# Mutating a minibinder against an Imm33 domain-containing protein

The target was the immunity protein Imm33 domain-containing protein from Actinomycetes.

Target sequence: MITFINNAGAAIVSRKIVERTGNIKWMIRDVPLAPQDSGWRVLSDRDTAEYLDDPKNMTVVDFNELCNLEPACIGIYDLPIGSDIQLVVEPDRRRRWFDNKTEKEISFR

Starting binder sequence: MRLTKRQLKSWIYAAALLLPGEGDGSELADIADEAVKRRSDEEARKIVGESKDVDDFRRRVRS

Modelled complex:
Amino acid sequence: MITFINNAGAAIVSRKIVERTGNIKWMIRDVPLAPQDSGWRVLSDRDTAEYLDDPKNMTVVDFNELCNLEPACIGIYDLPIGSDIQLVVEPDRRRRWFDNKTEKEISFR
Amino acid sequence: MRLTKRQLKSWIYAAALLLPGEGDGSELADIADEAVKRRSDEEARKIVGESKDVDDFRRRVRS
């Protein structure tokens, strides 16, 4: 595993992301529940409400694992608690993040 | 926060996976469910975050 962020901590992720049966779609940053918790909760494009309601369908990974799967995660790591964003992958493979609260694209430049 | 409080038990369960100690996944899921059902969201979050290990988490939720 390549480390992009020192001491990033763990994210709570849908098992579909770890199993590669769903793609990263939505991310929210909640108040950390433990010292090792980054606060990030990461959901897939295949998750239903029923799937997410079963605790055993979630797991924890180091946030750098997400960065290895999807490098677009590197740029949003530092977004504040309360962030609620979604990933859009364009036909040309460009990644765009949208803030669900403002309904505007998040720019990093 | 846009996610419903229904997911809180899943967040609590996942956080409990980070605690030191031996815990059966089915038991930890049950404990997380109990924490959310019998307490306010803020108290449930506090319990898992203040627990030092799995035994402490179980004790705090079920006491």

Every structure here was predicted, and every verdict on binding was computed from those models rather than measured.

## The first helix and its surroundings

The first candidate carried Y13R, and the modelled interface deteriorated sharply relative to its parent, the starting design. Tyr13, on the binder's first helix, had rested against the target's Pro55 and Lys56, whereas the arginine variant could not be placed reliably on the target. An aromatic ring offers a broad face to a proline ring and to the carbon chain of a lysine. Arginine probably fitted that surface poorly, and it also brought positive charge toward Lys56.

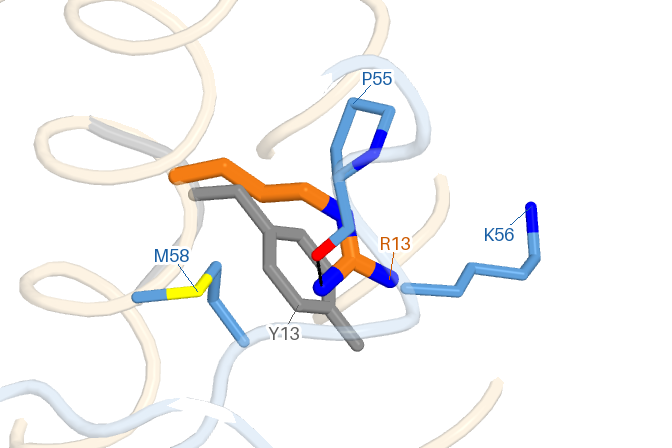
Y13R beside target Pro55, Lys56 and Met58, with the old side chain in gray, the new one in orange and target residues in blue. In every panel, a dashed line is a polar contact in that particular model; some don't hold up in repeat predictions, and the text doesn't count them.

S10I, also made from the starting design, was computed to be strongly unfavorable. In the parent, Ser10 of the first helix formed a hydrogen bond to the backbone of target Leu52 and lay against Pro55. With isoleucine, no dependable binding mode emerged. A branched hydrocarbon cannot make that bond, and it may have been too bulky for a position so near the target's main chain.

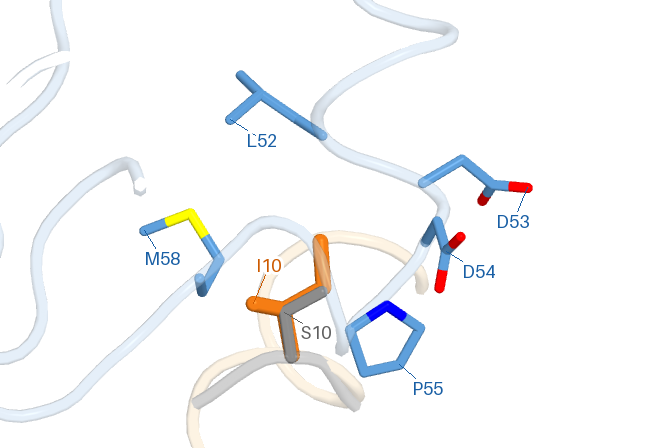
S10I with target Leu52, Asp53, Asp54, Pro55 and Met58.

With V48N, on the third helix, the modelled interface deteriorated greatly. Val48 had only grazed target Leu33, yet the asparagine variant had no well-defined position on the target. So light a contact hardly explained the result. One possibility was that a polar amide disturbed hydrophobic packing within the binder itself.

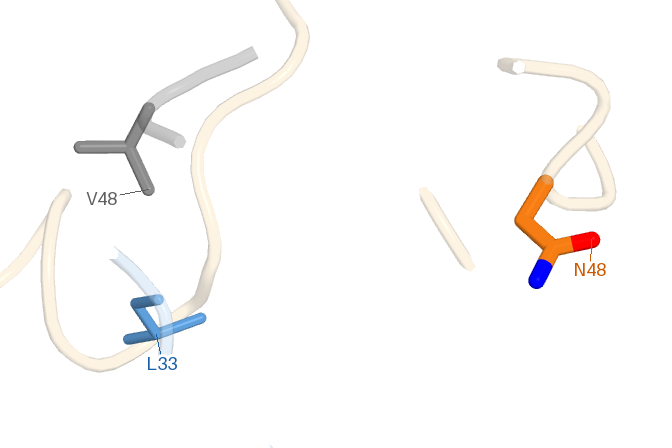
V48N laid onto the parent's pose, near target Leu33.

The mutation L17I proved highly unfavorable in the computation. Leu17, on the first helix, had made glancing contact with target Thr59 and Val60, and its replacement left the arrangement of the complex uncertain. Isoleucine has the same size as leucine but branches next to the backbone, which may have suited this stretch of helix less well.

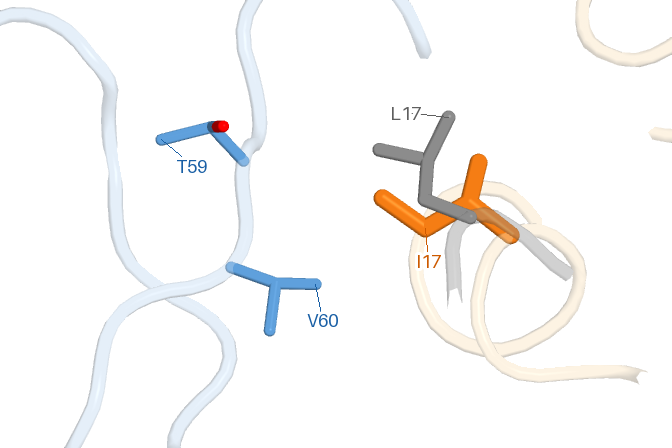
L17I next to target Thr59 and Val60.

A14F caused a severe deterioration of the modelled interface. The methyl group of Ala14, on the first helix, had sat against Ile12 in a target strand, and the phenylalanine variant found no convincing fit. Alanine lets a helix approach a strand closely, so a large ring probably held the two surfaces apart.

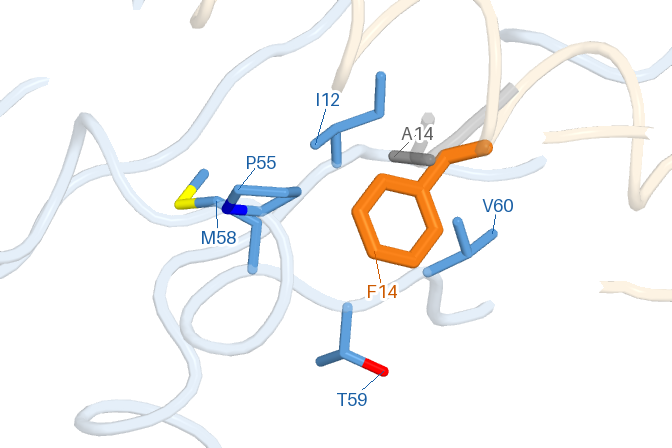
A14F among target Ile12, Pro55, Met58, Thr59 and Val60.

The next candidate, K9H, was computed to be very unfavorable. Lys9 of the first helix had lain along target Asp53 and Pro55, but with histidine the prediction gave no trustworthy complex. A short, rigid ring may have been unable to follow that surface as a flexible chain could, and histidine is also a poorer helix former.

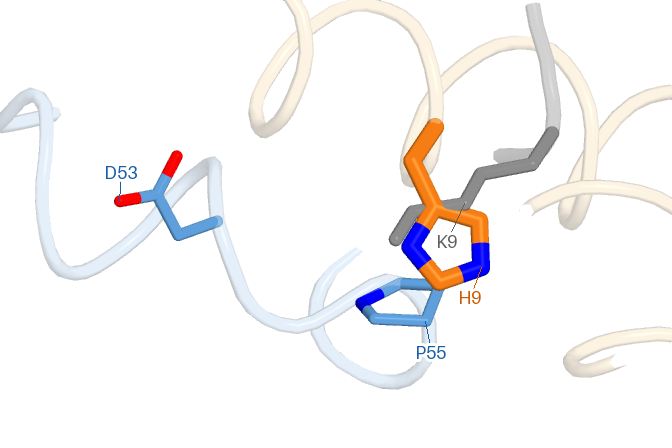
K9H alongside target Asp53 and Pro55.

When D24K was introduced, the modelled interface deteriorated markedly. Asp24 lay in the loop before the binder's second helix and had no persistent contact with the target, while the lysine variant could not be positioned with confidence. The contacts offered no explanation. Aspartate often stabilizes the beginning of a helix, so the charge reversal may have acted through the binder's fold.

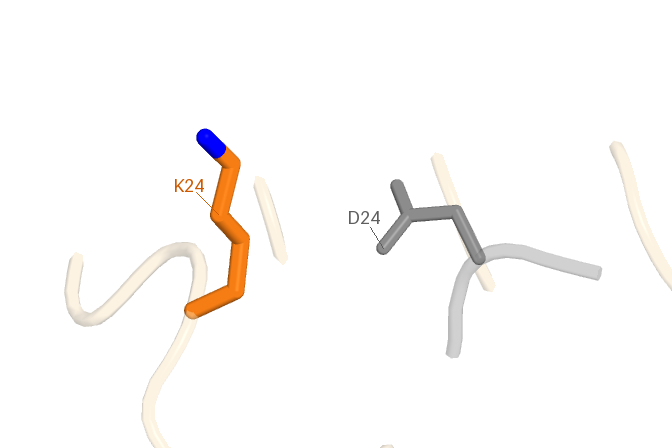
D24K laid onto the parent's pose, with no target residue near enough to draw.

The computation rated I12Y as strongly unfavorable. The binder's Ile12, on the first helix, had leaned on Leu33 in a target loop, and tyrosine left the binding mode unresolved. The two aliphatic side chains were a natural match, and a longer aromatic group with a polar tip probably did not fit the same space.

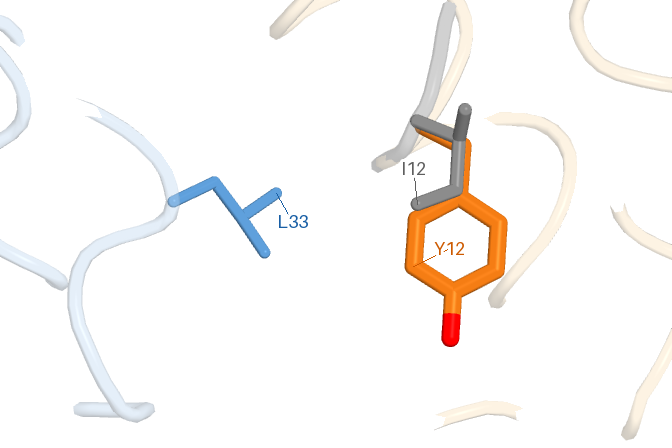
The binder's I12Y mutation beside target Leu33.

Y13L made the modelled interface deteriorate steeply. The parent's Tyr13 had covered target Pro55 and Lys56, and the leucine variant gave no reliable complex. Together with the arginine result, this suggested that neither length nor hydrophobicity could stand in for the flat ring. The starting design remained the parent.

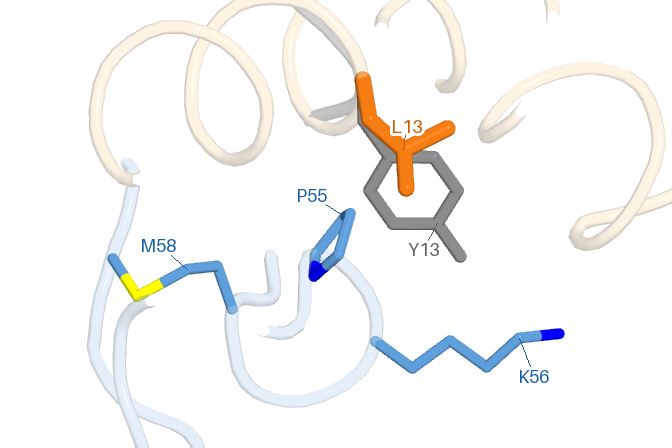
Y13L with target Pro55, Lys56 and Met58.

## Around the target's Lys56, Arg41 and Leu33

With S26D, the modelled interface improved. Ser26, on the second helix, had formed a hydrogen bond with target Lys56, and aspartate turned this into a salt bridge. Elsewhere, the binder's Leu18 gained a contact with target Gln36. The likeliest source of the benefit was the pairing of a carboxylate with the lysine's positive charge, where there had been only a neutral hydroxyl. This candidate became the parent.

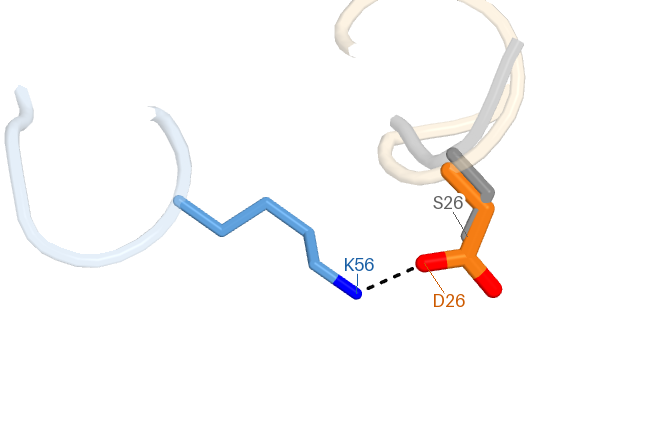
S26D facing target Lys56.

On that new parent, W11D was computed to be unfavorable. Trp11, on the first helix, had spread across target Ile12, Arg41 and Met58. Aspartate still touched Ile12 and formed a salt bridge with Arg41, but it also sat near the like charge of target Asp30. The binder's Ser10 and Ala29 gained contacts with target Met58 and Lys56, respectively, while its Met1, Leu3 and Arg6 lost theirs with Leu43, Ile28 and Asp53. The new salt bridge apparently could not repay the lost ring surface and the nearby repulsion, and Trp11 was kept.

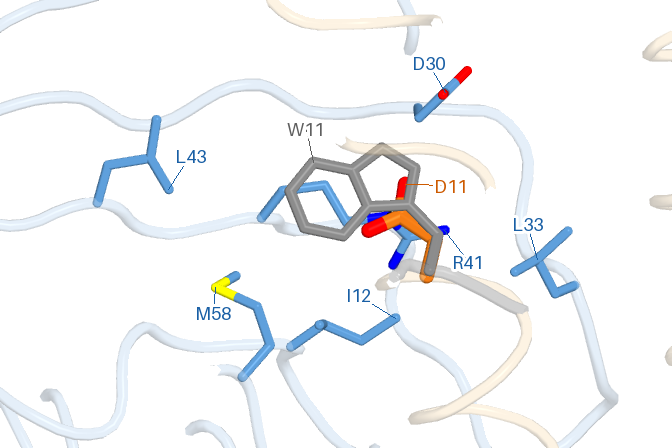
W11D amid target Ile12, Asp30, Leu33, Arg41, Leu43 and Met58.

G49R was computed to be favorable. In the parent, Gly49 of the third helix only brushed target Leu33, whereas arginine settled against it, plausibly using the hydrocarbon part of its side chain. The binder's Trp11 also gained target Ile28 and Asp30 while giving up Met58, and its Leu3 and Leu18 parted from target Ile28 and Gln36. Fuller coverage of Leu33 was a reasonable explanation, although these other shifts may have contributed. The parent now carried S26D and G49R.

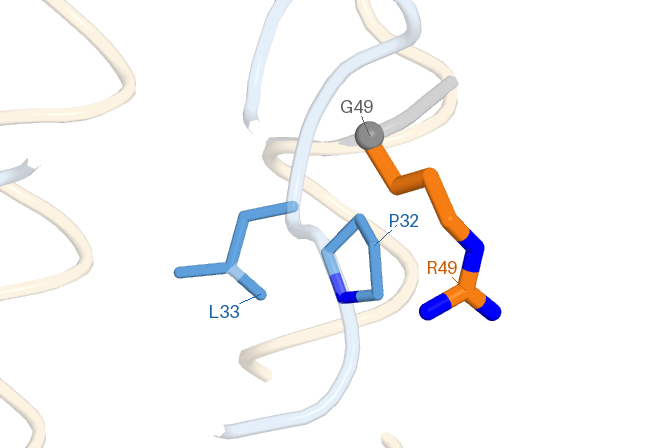
G49R near target Pro32 and Leu33.

## The first and second helices

Y13L was tried on this parent as well, and the modelled interface deteriorated drastically. Tyr13 had still been lying over target Pro55 and Lys56, and leucine again left the binder without a credible placement. The gains at positions 26 and 49 had evidently not made the ring dispensable.

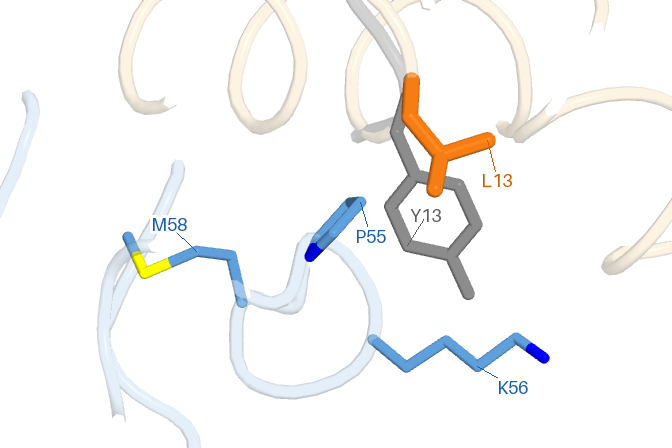
Y13L shown against target Pro55, Lys56 and Met58.

The A16Y candidate came out of the computation as highly unfavorable. Ala16 belonged to the first helix but made no lasting contact with the target, and the tyrosine variant yielded no secure model of the complex. No lost contact accounted for this, though a large ring might have crowded the binder's own helices.

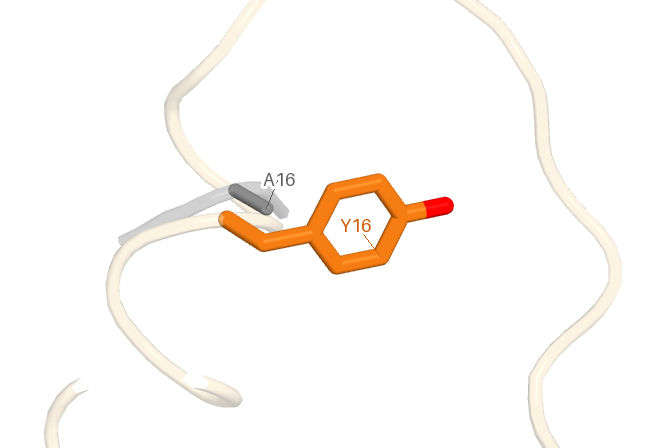
A16Y, with no target residue close enough to be shown.

After G25Y, the modelled interface was essentially unchanged. Gly25, on the second helix, had skimmed target Lys56, and tyrosine did no more than that. The position seemed to have room for a ring but little for it to engage. The mutation was not carried forward.

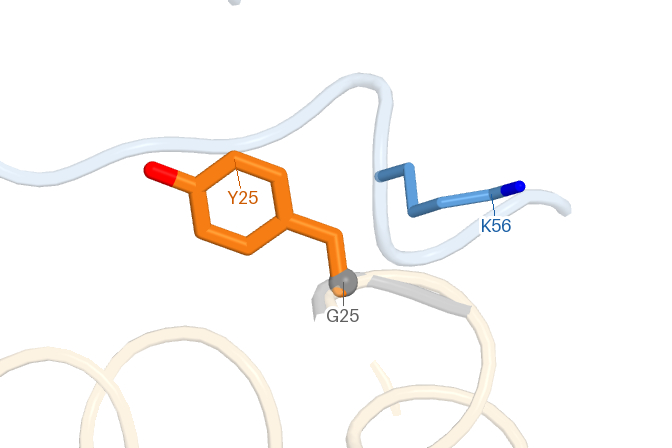
G25Y in the neighborhood of target Lys56.

W11R led to a large deterioration in the modelled interface. In this parent, Trp11 touched target Ile12, Ile28, Asp30 and Arg41, and with arginine the binder's placement became uncertain. That patch mixed hydrophobic side chains with charges of both signs. A neutral indole could lie across all of it, whereas arginine risked repulsion from Arg41, much as aspartate had from Asp30.

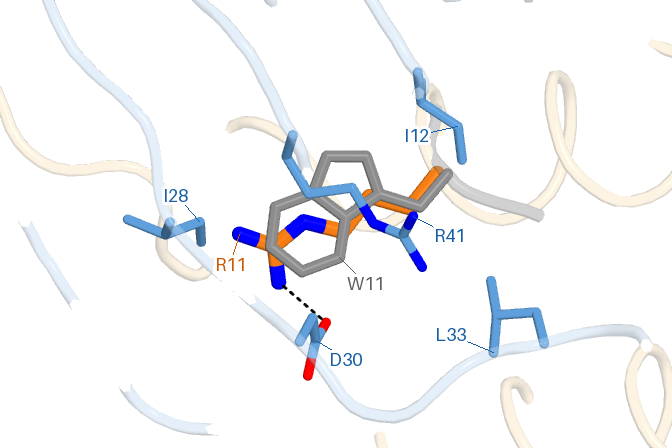
W11R surrounded by target Ile12, Ile28, Asp30, Leu33 and Arg41.

The charge reversal D26R was computed to be unfavorable. The salt bridge from Asp26 to target Lys56 disappeared, and arginine made only marginal contact with that lysine. New contacts from the binder's Leu3 to target Ile28 and from its Ser10 to target Met58 did not compensate. Aspartate had now outranked both a neutral and a positive residue here, which supported charge pairing as the reason, and it stayed in the parent.

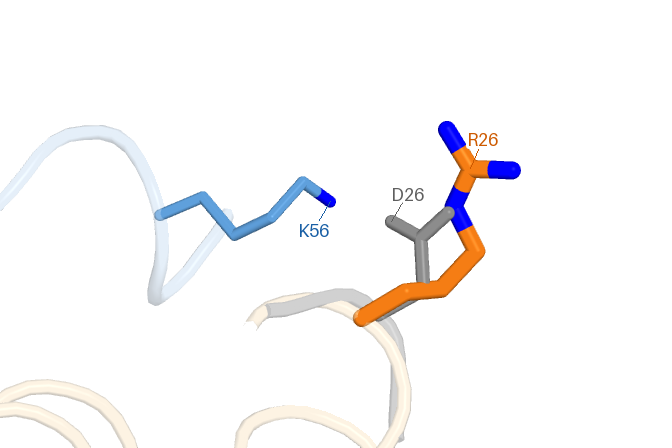
D26R opposite target Lys56.

With the mutation K9Q, the modelled interface improved. In this parent Lys9 rested on target Pro55, and glutamine preserved that contact. Along the same helix, Ser10 picked up target Met58 and Leu17 picked up Val60, while the binder's Ala29 lost touch with Pro55. Unlike histidine, glutamine is flexible and well suited to a helix, and it may have let the first helix seat more snugly. A positive charge was apparently unnecessary here, and K9Q joined the parent.

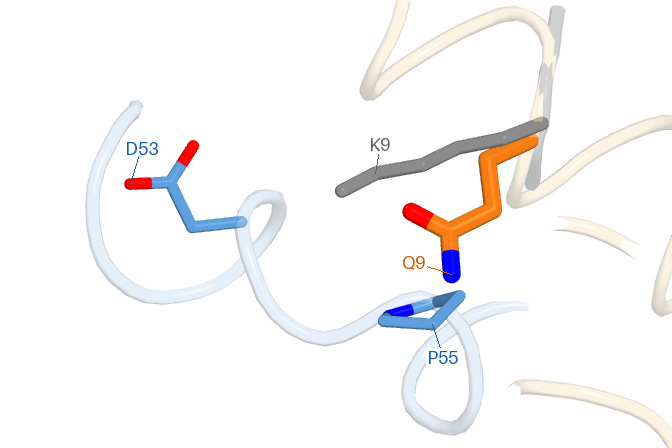
K9Q with target Asp53 and Pro55.

A14L was computed to be unfavorable. Ala14 had fitted against target Ile12 and Thr59, whereas leucine made only faint contacts with Pro55, Met58 and Val60, and the binder shifted on the target. Its Met1 gained target Trp26, Asp47 and Leu52, but its Gln9, Ser10 and Trp11 lost Pro55, Met58 and Asp30, respectively. As with phenylalanine, the larger side chain probably kept the first helix from lying close, and alanine was retained.

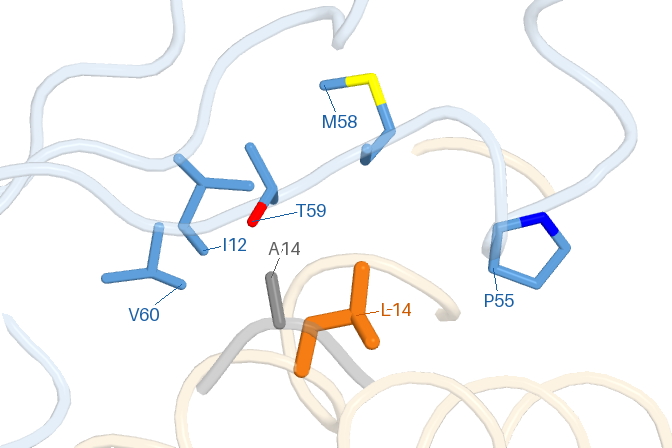
A14L among target Ile12, Pro55, Met58, Thr59 and Val60.

## The whole interface

The best design combined S26D, G49R and K9Q. Its modelled interface was greatly improved over that of the starting design and was predicted with confidence.

Final binder sequence: MRLTKRQLQSWIYAAALLLPGEGDGDELADIADEAVKRRSDEEARKIVRESKDVDDFRRRVRS

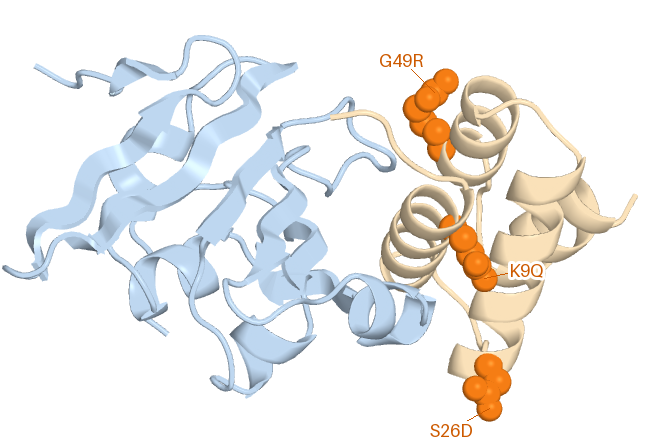
The whole final complex, with the target in pale blue, the binder in pale orange and the side chains that differ from the start as orange spheres.

The predictions favored a binder whose first helix lay close to the target and presented two aromatic residues: Trp11 against target Ile12, Asp30 and Arg41, and Tyr13 against Pro55 and Lys56. Beside them, small side chains were preferred, with Ser10 meeting target Pro55 and Met58 and Ala14 meeting Ile12 and Thr59. A flexible, neutral glutamine did best at position 9, and the binder's Leu17 and Leu18 supplied hydrophobic cover for target Val60.

On the other helices, the models favored a negative charge at position 26 to pair with target Lys56, and arginine over glycine at position 49. Arg49 joined the binder's Ala15, Arg45 and Val48 around target Leu33. Arg45 also formed a salt bridge with target Asp30, although no candidate tested its importance.

The predictions argued against either charge at binder position 11, loss of the ring at 13, added bulk at 10, 12, 14 or 16, and a positive charge at 24 or 26. They also disfavored histidine at 9, isoleucine at 17 and asparagine at 48. Several of these positions touched the target lightly or not at all, so sparse contact was no assurance that a residue could be changed freely.